# Substitutions in a minibinder against a Pseudonocardia carrier protein

The target was a biotin/lipoyl-binding carrier protein from Pseudonocardia, possibly one domain of a longer chain. Its site comprised an exposed strand edge and the neighbouring loops.

Target sequence: MTTTVSALTPEPAGSTTTTDGEPTAATGPEEDLIRAEIPGTVLEVTVTVGDRVTAGGVVALLESMKMEIPVIAESAGTVTKVAVAEGWTVRMGDVVAASLPDGTPTEENTAHDPA

Starting minibinder, 90 residues: SNNSIPMKMFKDDGSIKTVEFDAENYEIARKMFRFYAELKENEEAKIKELEREFKEYKKEVKGVKDPDVREFFEFMLENLKEFLEEKKRQ

Backbone model:
């Protein structure tokens, strides 16, 4: 059993260089943040960490203005974080989930693999 | 690949209608979602600009060809009008 606990997160390395010029939740390299596009209430969270999603896949359902509106992943990948729960209130732009898109290189090869 | 996005209306009579949105109509919906977020967050000083934008969305919705999508947008417009009128009373 070689379960390495990466429990001690260093200060986030990529948090200073966001593409939108806004501070983001701390994520690993190249993770996609999946955000609410409307203010509302979380009716259902439809994924868990480790689930695969497709482009256009639903990660949560929101209620707003008497409508049910899906929160959509833009890219195929694997869910790495779920940031909301049923019954929570969200605003536009709040992070709902994060995913690691397909084809994202892993950066874990330097510290333990020089030999 | 999902070419359509389902959204639901929860009508006051307890009925639920699901409407399928293609990519073009979904982009219209996303603009109206942003407008709603602006309505909720903005101060009274922008009310006249918001009224002008609302009227432009009303005109755009009349041009939507899919009648179910048009009904969905009309439902959104009714709700947005209610929020706009509440803002004007403040």
């Amino acid at each position: 059993m070689t379960t390495t606990v990466s429990a001690l997160t260093p200060e986030p390395a990529g948090s200073t260089t966001t593409t939108d010029g806004e501070p983001t939740a701390a994520t690993g390299p190249e993770e996609d943040l999946i955000r609410a596009e409307i203010p509302g209430t979380v009716l259902e969270v439809t994924v868990t960490v480790g689930d695969r999603v497709t482009a256009g896949g639903v990660v949560a359902l929101l209620e707003s203005m008497k409508m049910e509106i899906p929160v959509i992943a833009e890219s195929a990948g694997t869910v790495t974080k779920v940031a909301v729960a049923e019954g929570w209130t969200v605003r536009m732009g709040d992070v709902v989930a994060a995913s690691l898109p397909d084809g994202t290189p892993t950066e874990e090869n330097t510290a333990h693999d020089p030999a | 690949s999902n070419n359509s996005i389902p959204m639901k209306m929860f009508k006051d009579d307890g009925s639920i209608k699901t409407v399928e949105f293609d990519a073009e109509n979904y982009e219209i919906a996303r603009k109206m979602f942003r407008f709603y977020a602006e309505l909720k967050e903005n101060e009274e000083a922008k009310i006249k600009e918001l009224e002008r934008e609302f009227k432009e969305y009303k005109k755009e919705v009349k041009g939507v060809k899919d009648p179910d999508v048009r009904e969905f947008f009309e439902f959104m417009l009714e709700n947005l009008k209610e929020f706009l009128e509440e803002k004007k009373r403040q």

In the starting model, the binder's first strand paired with target Lys66 and Glu68. Its first helix lay across target Glu37, Ile38, Pro39 and Met92, while its third helix covered target Met65 and Met67.

All structures and binding effects described here were computed, and none were measured. Each variant was made from, and compared with, the best design up to that point, called the reference.

## 1. Asp12Asn/Arg30Lys/Phe33Gln

Binder Asp12, in a loop, formed a salt bridge with target Lys66. On the first helix, Arg30 paired with target Glu37, and Phe33 rested against target Glu37, Ile38 and Ile69. Together, the substitutions made predicted binding much weaker.

The complex could not be modelled reliably, so the new contacts were unknown. Losing a charge pair and an aromatic contact may have been responsible, but no single substitution could be blamed.

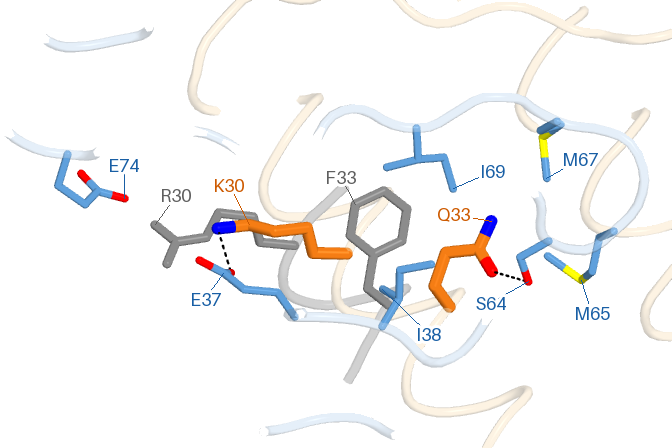
Phe33Gln and Arg30Lys are shown with old side chains in gray, new ones in orange, and target residues including Glu37, Ile38 and Ile69 in blue. Dashes in these pictures mark polar contacts in a single prediction; a bond that most other predictions lack is treated as absent in the text.

## 2. Arg34Tyr

Arg34, on the binder's first helix, leaned against target Met92. In the prediction, Arg34Tyr probably made no difference to binding, and the reference stayed as it was.

Tyrosine kept the Met92 contact. Its ring could plausibly stand in for the long stem of arginine, suggesting that the positive charge was dispensable.

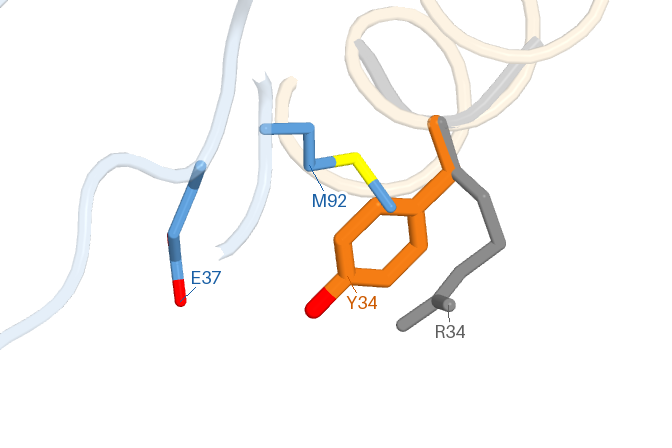
Arg34Tyr is shown with target Glu37 and Met92.

## 3. Met7Val

Met7, on the binder's first strand, lay against target Ile69. The Met7Val change was neutral for predicted binding and was not kept.

The shorter valine only grazed target Glu68, Ile69 and Pro70, while binder Ile5 shifted from target Pro70 to Ile72. Valine is hydrophobic and well suited to strands, which may have offset its reduced reach.

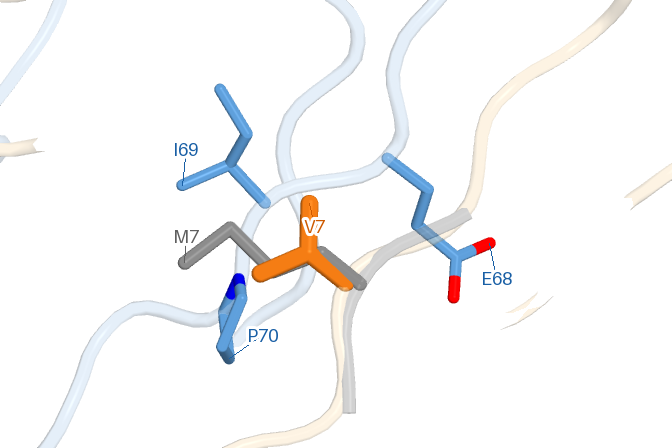
Met7Val is shown with target Glu68, Ile69 and Pro70.

## 4. Arg30Glu

This substitution reversed the charge of binder Arg30, the salt-bridge partner of target Glu37. Arg30Glu made computed binding weaker.

The new glutamate still touched Glu37, placing negative charges close together. Exchanging attraction for repulsion was the likely cost, and arginine was retained.

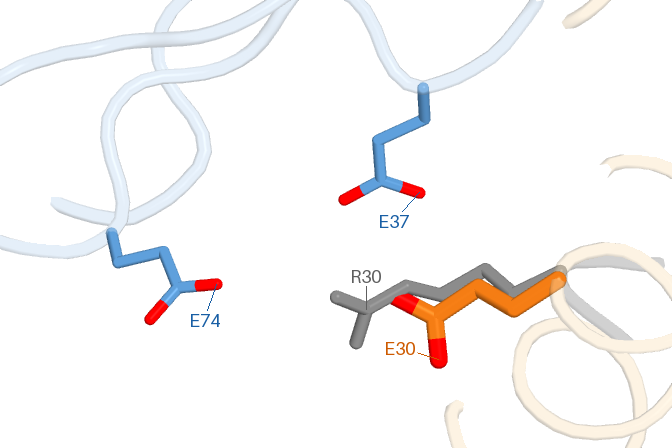
Arg30Glu is shown with target Glu37 and Glu74.

## 5. Met7Gly

Here binder Met7 lost the whole side chain that had contacted target Ile69. Judging by the prediction, Met7Gly probably impaired binding severely.

No dependable arrangement of the complex emerged. Unlike valine, glycine offers almost no hydrophobic surface and makes the backbone more flexible, so it may have loosened the strand that paired with the target.

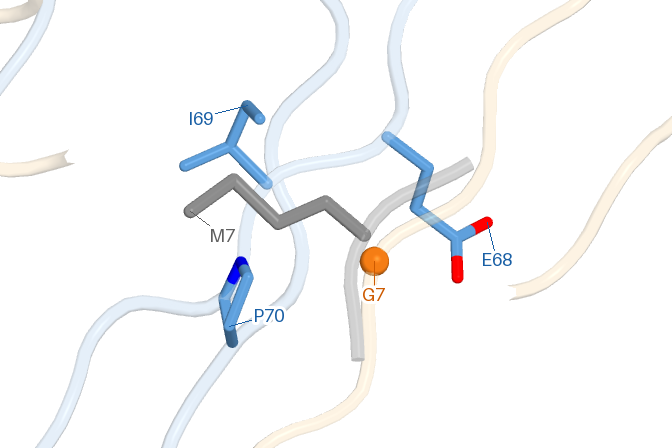
Met7Gly is shown with target Glu68, Ile69 and Pro70.

## 6. Asp12Glu/Arg30Lys/Arg34Gln

In the reference, binder Asp12 and Arg30 formed salt bridges with target Lys66 and Glu37, respectively, and binder Arg34 touched target Met92. The combined change hurt predicted binding badly.

Glu12 preserved its bridge and Gln34 still reached Met92, but Lys30 met target Glu37 and Ile38 without a bridge. The binder also shifted: Tyr26 gained target Ile38 and Phe33 gained target Ser64 and Met65, while Tyr36 left target Ile38 and Pro39 and Ala37 left target Met92. The first helix apparently sat less well, although the individual effects could not be separated.

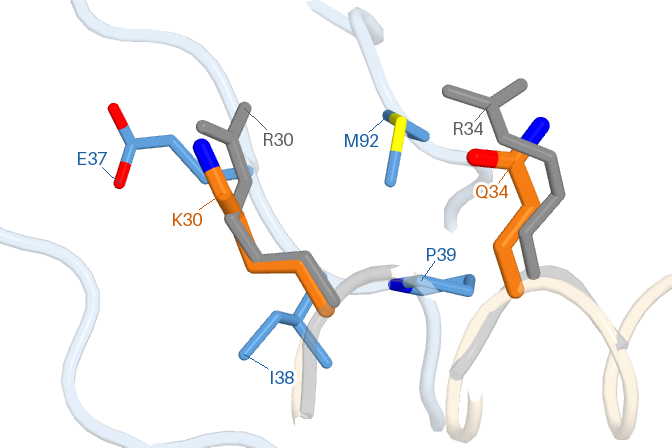
Arg30Lys and Arg34Gln are shown with target Glu37, Ile38, Pro39 and Met92, with the old binder laid onto the new pose.

## 7. Arg34Met

Binder Arg34, beside target Met92, was replaced with a flexible, nonpolar side chain. Arg34Met made modelled binding weaker.

Methionine maintained the local contact, and binder Phe33 gained target Ser64, Met65 and Met67. However, binder Arg30 lost its bridge to target Glu37, and binder Tyr36 left target Ile38 and Pro39. Since uncharged tyrosine had been tolerated, this rearrangement seemed a likelier cause than the lost charge.

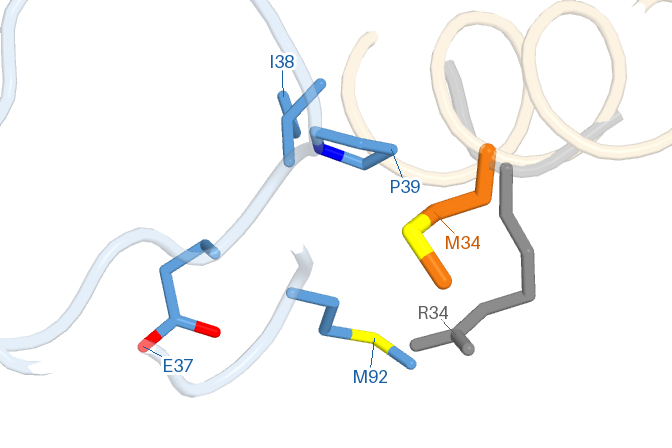
Arg34Met is shown with target Glu37, Ile38, Pro39 and Met92, with the old binder superimposed on the new pose.

## 8. Ile5Thr

Ile5, early in the binder's first strand, contacted target Pro70. Ile5Thr probably left binding unchanged, according to the calculation, and was not carried forward.

Threonine touched both Pro70 and Ile72 of the target, and a salt bridge appeared between binder Glu41 and target Arg91. Threonine branches like isoleucine, which may have been enough here despite its polarity.

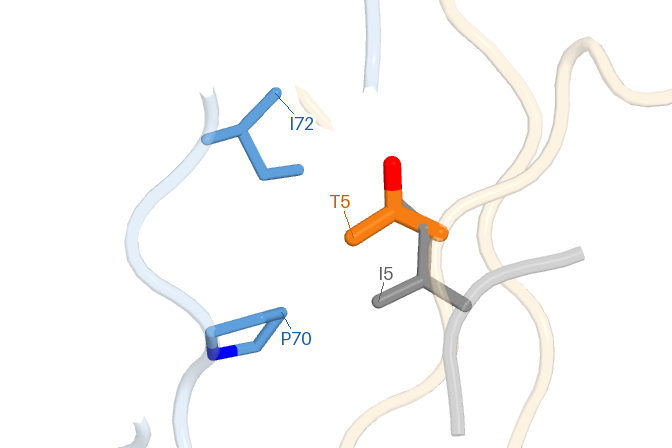
Ile5Thr is shown with target Pro70 and Ile72.

## 9. Met9Glu

Met9, also on the binder's first strand, had only a glancing contact with target Lys66. The Met9Glu change hurt predicted binding.

Glutamate likewise only brushed Lys66 and formed no salt bridge, so the contacts did not explain the result. A charge here may have disturbed the binder's own packing.

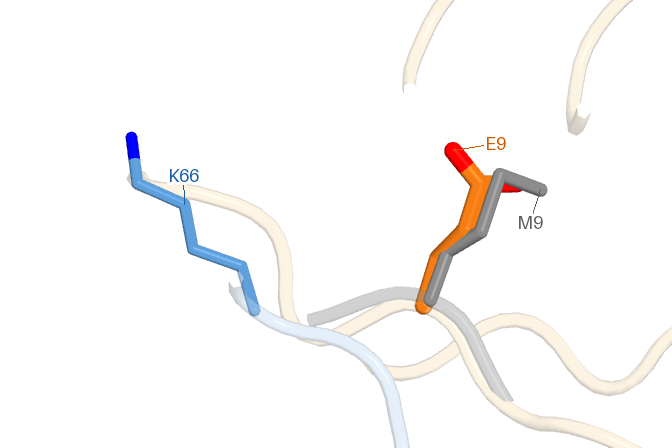
Met9Glu is shown with target Lys66.

## 10. Glu41Asn

Glu41, on the binder's first helix, lay just within reach of target Arg91. Glu41Asn made predicted binding stronger, and this variant became the reference.

Asparagine had no persistent contact with the target, although binder Met7 gained one with target Pro70. A small adjustment in how the binder sat was possible, but nothing at position 41 itself accounted for the gain.

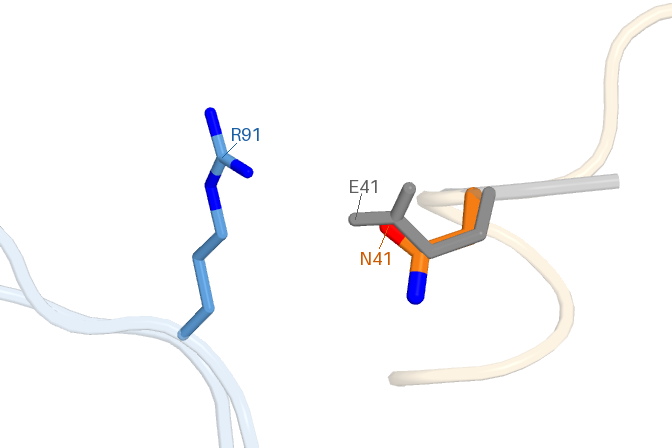
Glu41Asn is shown with target Arg91.

## 11. Arg34Pro

Proline replaced binder Arg34, the first-helix neighbour of target Met92. On the computed evidence, Arg34Pro probably impaired binding.

Proline still touched Met92, and binder Tyr36 gained target Met67, but binder Asn79 and Leu80 no longer nestled against target Met65. Proline cannot donate a backbone hydrogen bond, so it may have distorted the first helix and unsettled the third.

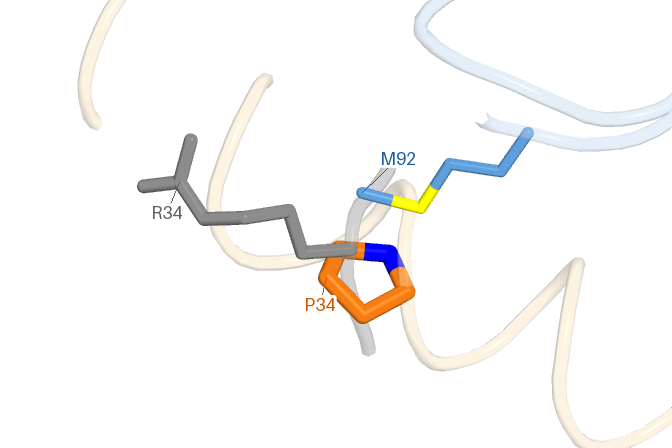
Arg34Pro is shown with target Met92.

## 12. Phe75Ile

Phe75, on the binder's third helix, covered target Lys66 and Met67. The Phe75Ile change hurt modelled binding.

Isoleucine made no lasting contact with the target. Packing was also lost between binder Ile5, Arg30 and Lys40 and target Pro70, Glu37 and Pro39, respectively. Hydrophobicity alone seemed insufficient without the reach of the aromatic ring.

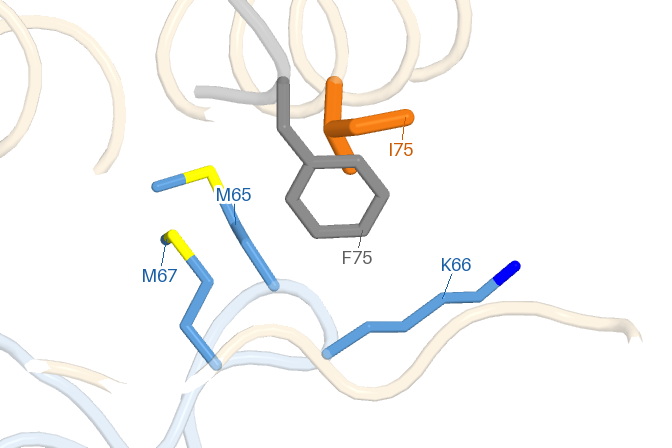
Phe75Ile is shown with target Met65, Lys66 and Met67.

## 13. Lys40Val

Lys40, on the binder's first helix, rested on target Pro39. Lys40Val made computed binding stronger and joined Asn41 in the reference.

Valine only skimmed Pro39, while binder Tyr26 gained a hydrogen bond to target Glu37. A compact nonpolar group may have suited the proline's surroundings better than a long charged one, though the benefit could also have been indirect.

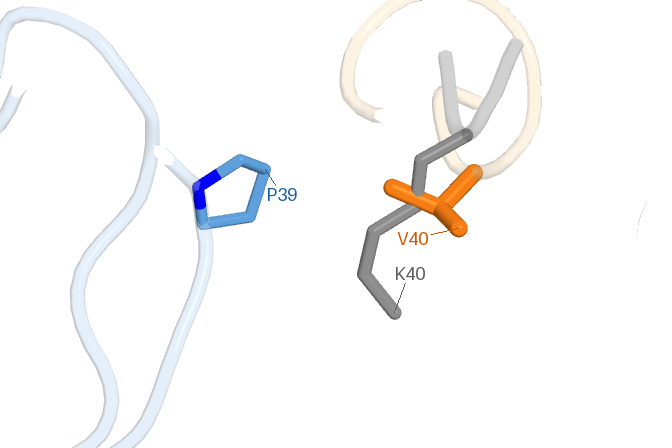
Lys40Val is shown with target Pro39.

## 14. Pro6Val/Leu39Ile/Asn41Glu

Binder Pro6, in the first strand, lightly brushed target Pro70, whereas Leu39 and Asn41 on the first helix had no consistent target partners. In the prediction, these substitutions together probably improved binding, and all were carried forward.

Val6 remained marginal to Pro70, and Ile39 still had no stable target contact. The restored Glu41 now lay against target Pro39 and Arg91 and hydrogen-bonded to the backbone of target Met92. Glutamate may have fitted better beside the altered binder residues 39 and 40 than in the starting design, and removing proline may have regularized the strand. Neither effect was isolated.

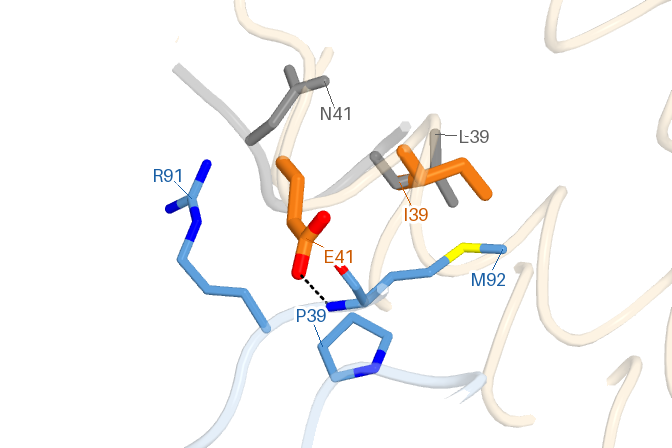
Asn41Glu and Leu39Ile are shown with target Pro39, Arg91 and Met92.

## 15. Met7Trp/Glu41Tyr/Met76Tyr

Binder Met7 contacted target Ile69 and Pro70, binder Glu41 engaged target Pro39, Arg91 and Met92, and Met76 on the third helix touched target Met67. Replacing all three with aromatic residues hurt predicted binding greatly.

Trp7 kept the same partners, and Tyr76 added target Ile38 and Met65. Tyr41 retained only target Pro39, from which binder Ala37 and Val40 withdrew. The combined bulk may have lifted the first helix off this loop, but each ring's share was unknown.

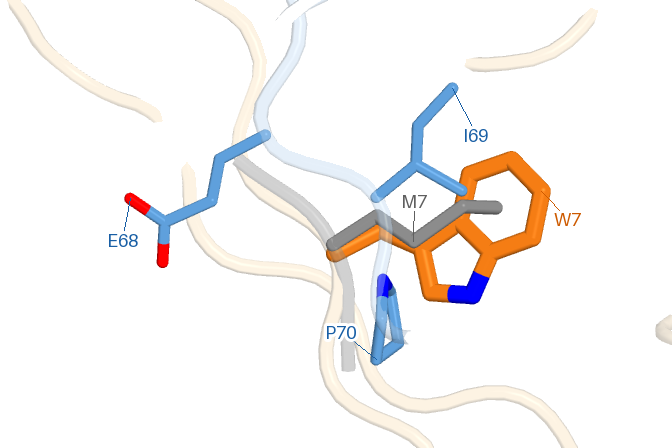
Met7Trp is shown with target Glu68, Ile69 and Pro70.

## 16. Phe10Tyr/Arg30Gln/Glu41Ile

Phe10, on the binder's first strand, touched target Glu63, Lys66, Met67 and Glu68 and shared a backbone hydrogen bond with Lys66. Binder Arg30 bridged to target Glu37 and Glu74, and binder Glu41 met target Pro39, Arg91 and Met92. The three substitutions made predicted binding weaker.

Tyr10 kept its Lys66 interactions and hydrogen-bonded to Glu68, but lost the broader packing. Gln30 offered a hydrogen bond to Glu37 in place of the salt bridges. Ile41 scarcely reached Pro39 and Met92, and binder Val40 lost target Pro39. Any of these losses could have contributed.

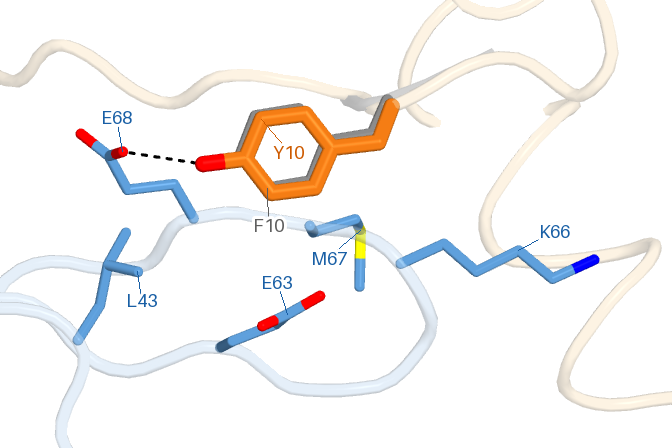
Phe10Tyr is shown with target Leu43, Glu63, Lys66, Met67 and Glu68.

## 17. Met7Leu

Binder Met7, against target Ile69 and Pro70, was exchanged for a branched residue of similar size. Met7Leu probably made no difference to modelled binding, so methionine stayed.

Leucine held only the Pro70 contact, which binder Ile5 lost. As with valine, a moderately sized hydrophobic side chain appeared sufficient even without close contact to target Ile69.

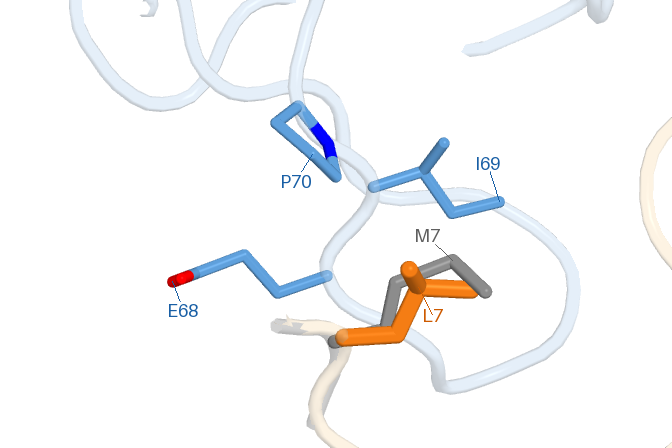
Met7Leu is shown with target Glu68, Ile69 and Pro70.

## The final design and what the target wants

The best design was variant 14, predicted to bind far better than the start and modelled with a confident interface. Because position 41 had returned to glutamate, its net substitutions were Pro6Val/Leu39Ile/Lys40Val.

Final sequence: SNNSIVMKMFKDDGSIKTVEFDAENYEIARKMFRFYAEIVENEEAKIKELEREFKEYKKEVKGVKDPDVREFFEFMLENLKEFLEEKKRQ

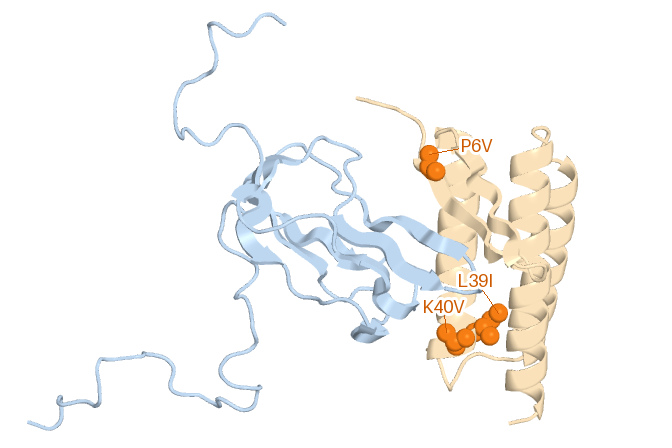
The whole final complex is shown with the target in pale blue, the binder in pale orange, and the side chains that differ from the start as orange spheres.

The predictions favored a binder whose strand paired with target Glu68 and Lys66 through the backbones of Lys8 and Phe10, supported by salt bridges from Lys8 and Asp12. Binder position 7 suited a moderate hydrophobic residue, whether methionine, valine or leucine, and position 5 accepted isoleucine or threonine.

On the binder's helices, the favored design kept Arg30 opposite target Glu37 and Glu74, arginine at position 34 beside target Met92 (tyrosine also served), and the aromatic Phe75 over target Lys66 and Met67. Valine was preferred to lysine at position 40, whereas the merit of Glu41 seemed to depend on context. Binder Phe33, Tyr36 and Ala37 covered the patch around target Ile38 and Pro39, and binder Phe72, Met76, Asn79 and Leu80 enclosed target Met65 and Met67, though none of these was varied alone.

The predictions disfavored glycine at binder position 7, glutamate at 9 or 30, methionine or proline at 34, and isoleucine at 75. Combinations that replaced Arg30 or introduced several large rings also fared poorly, even when they created new contacts.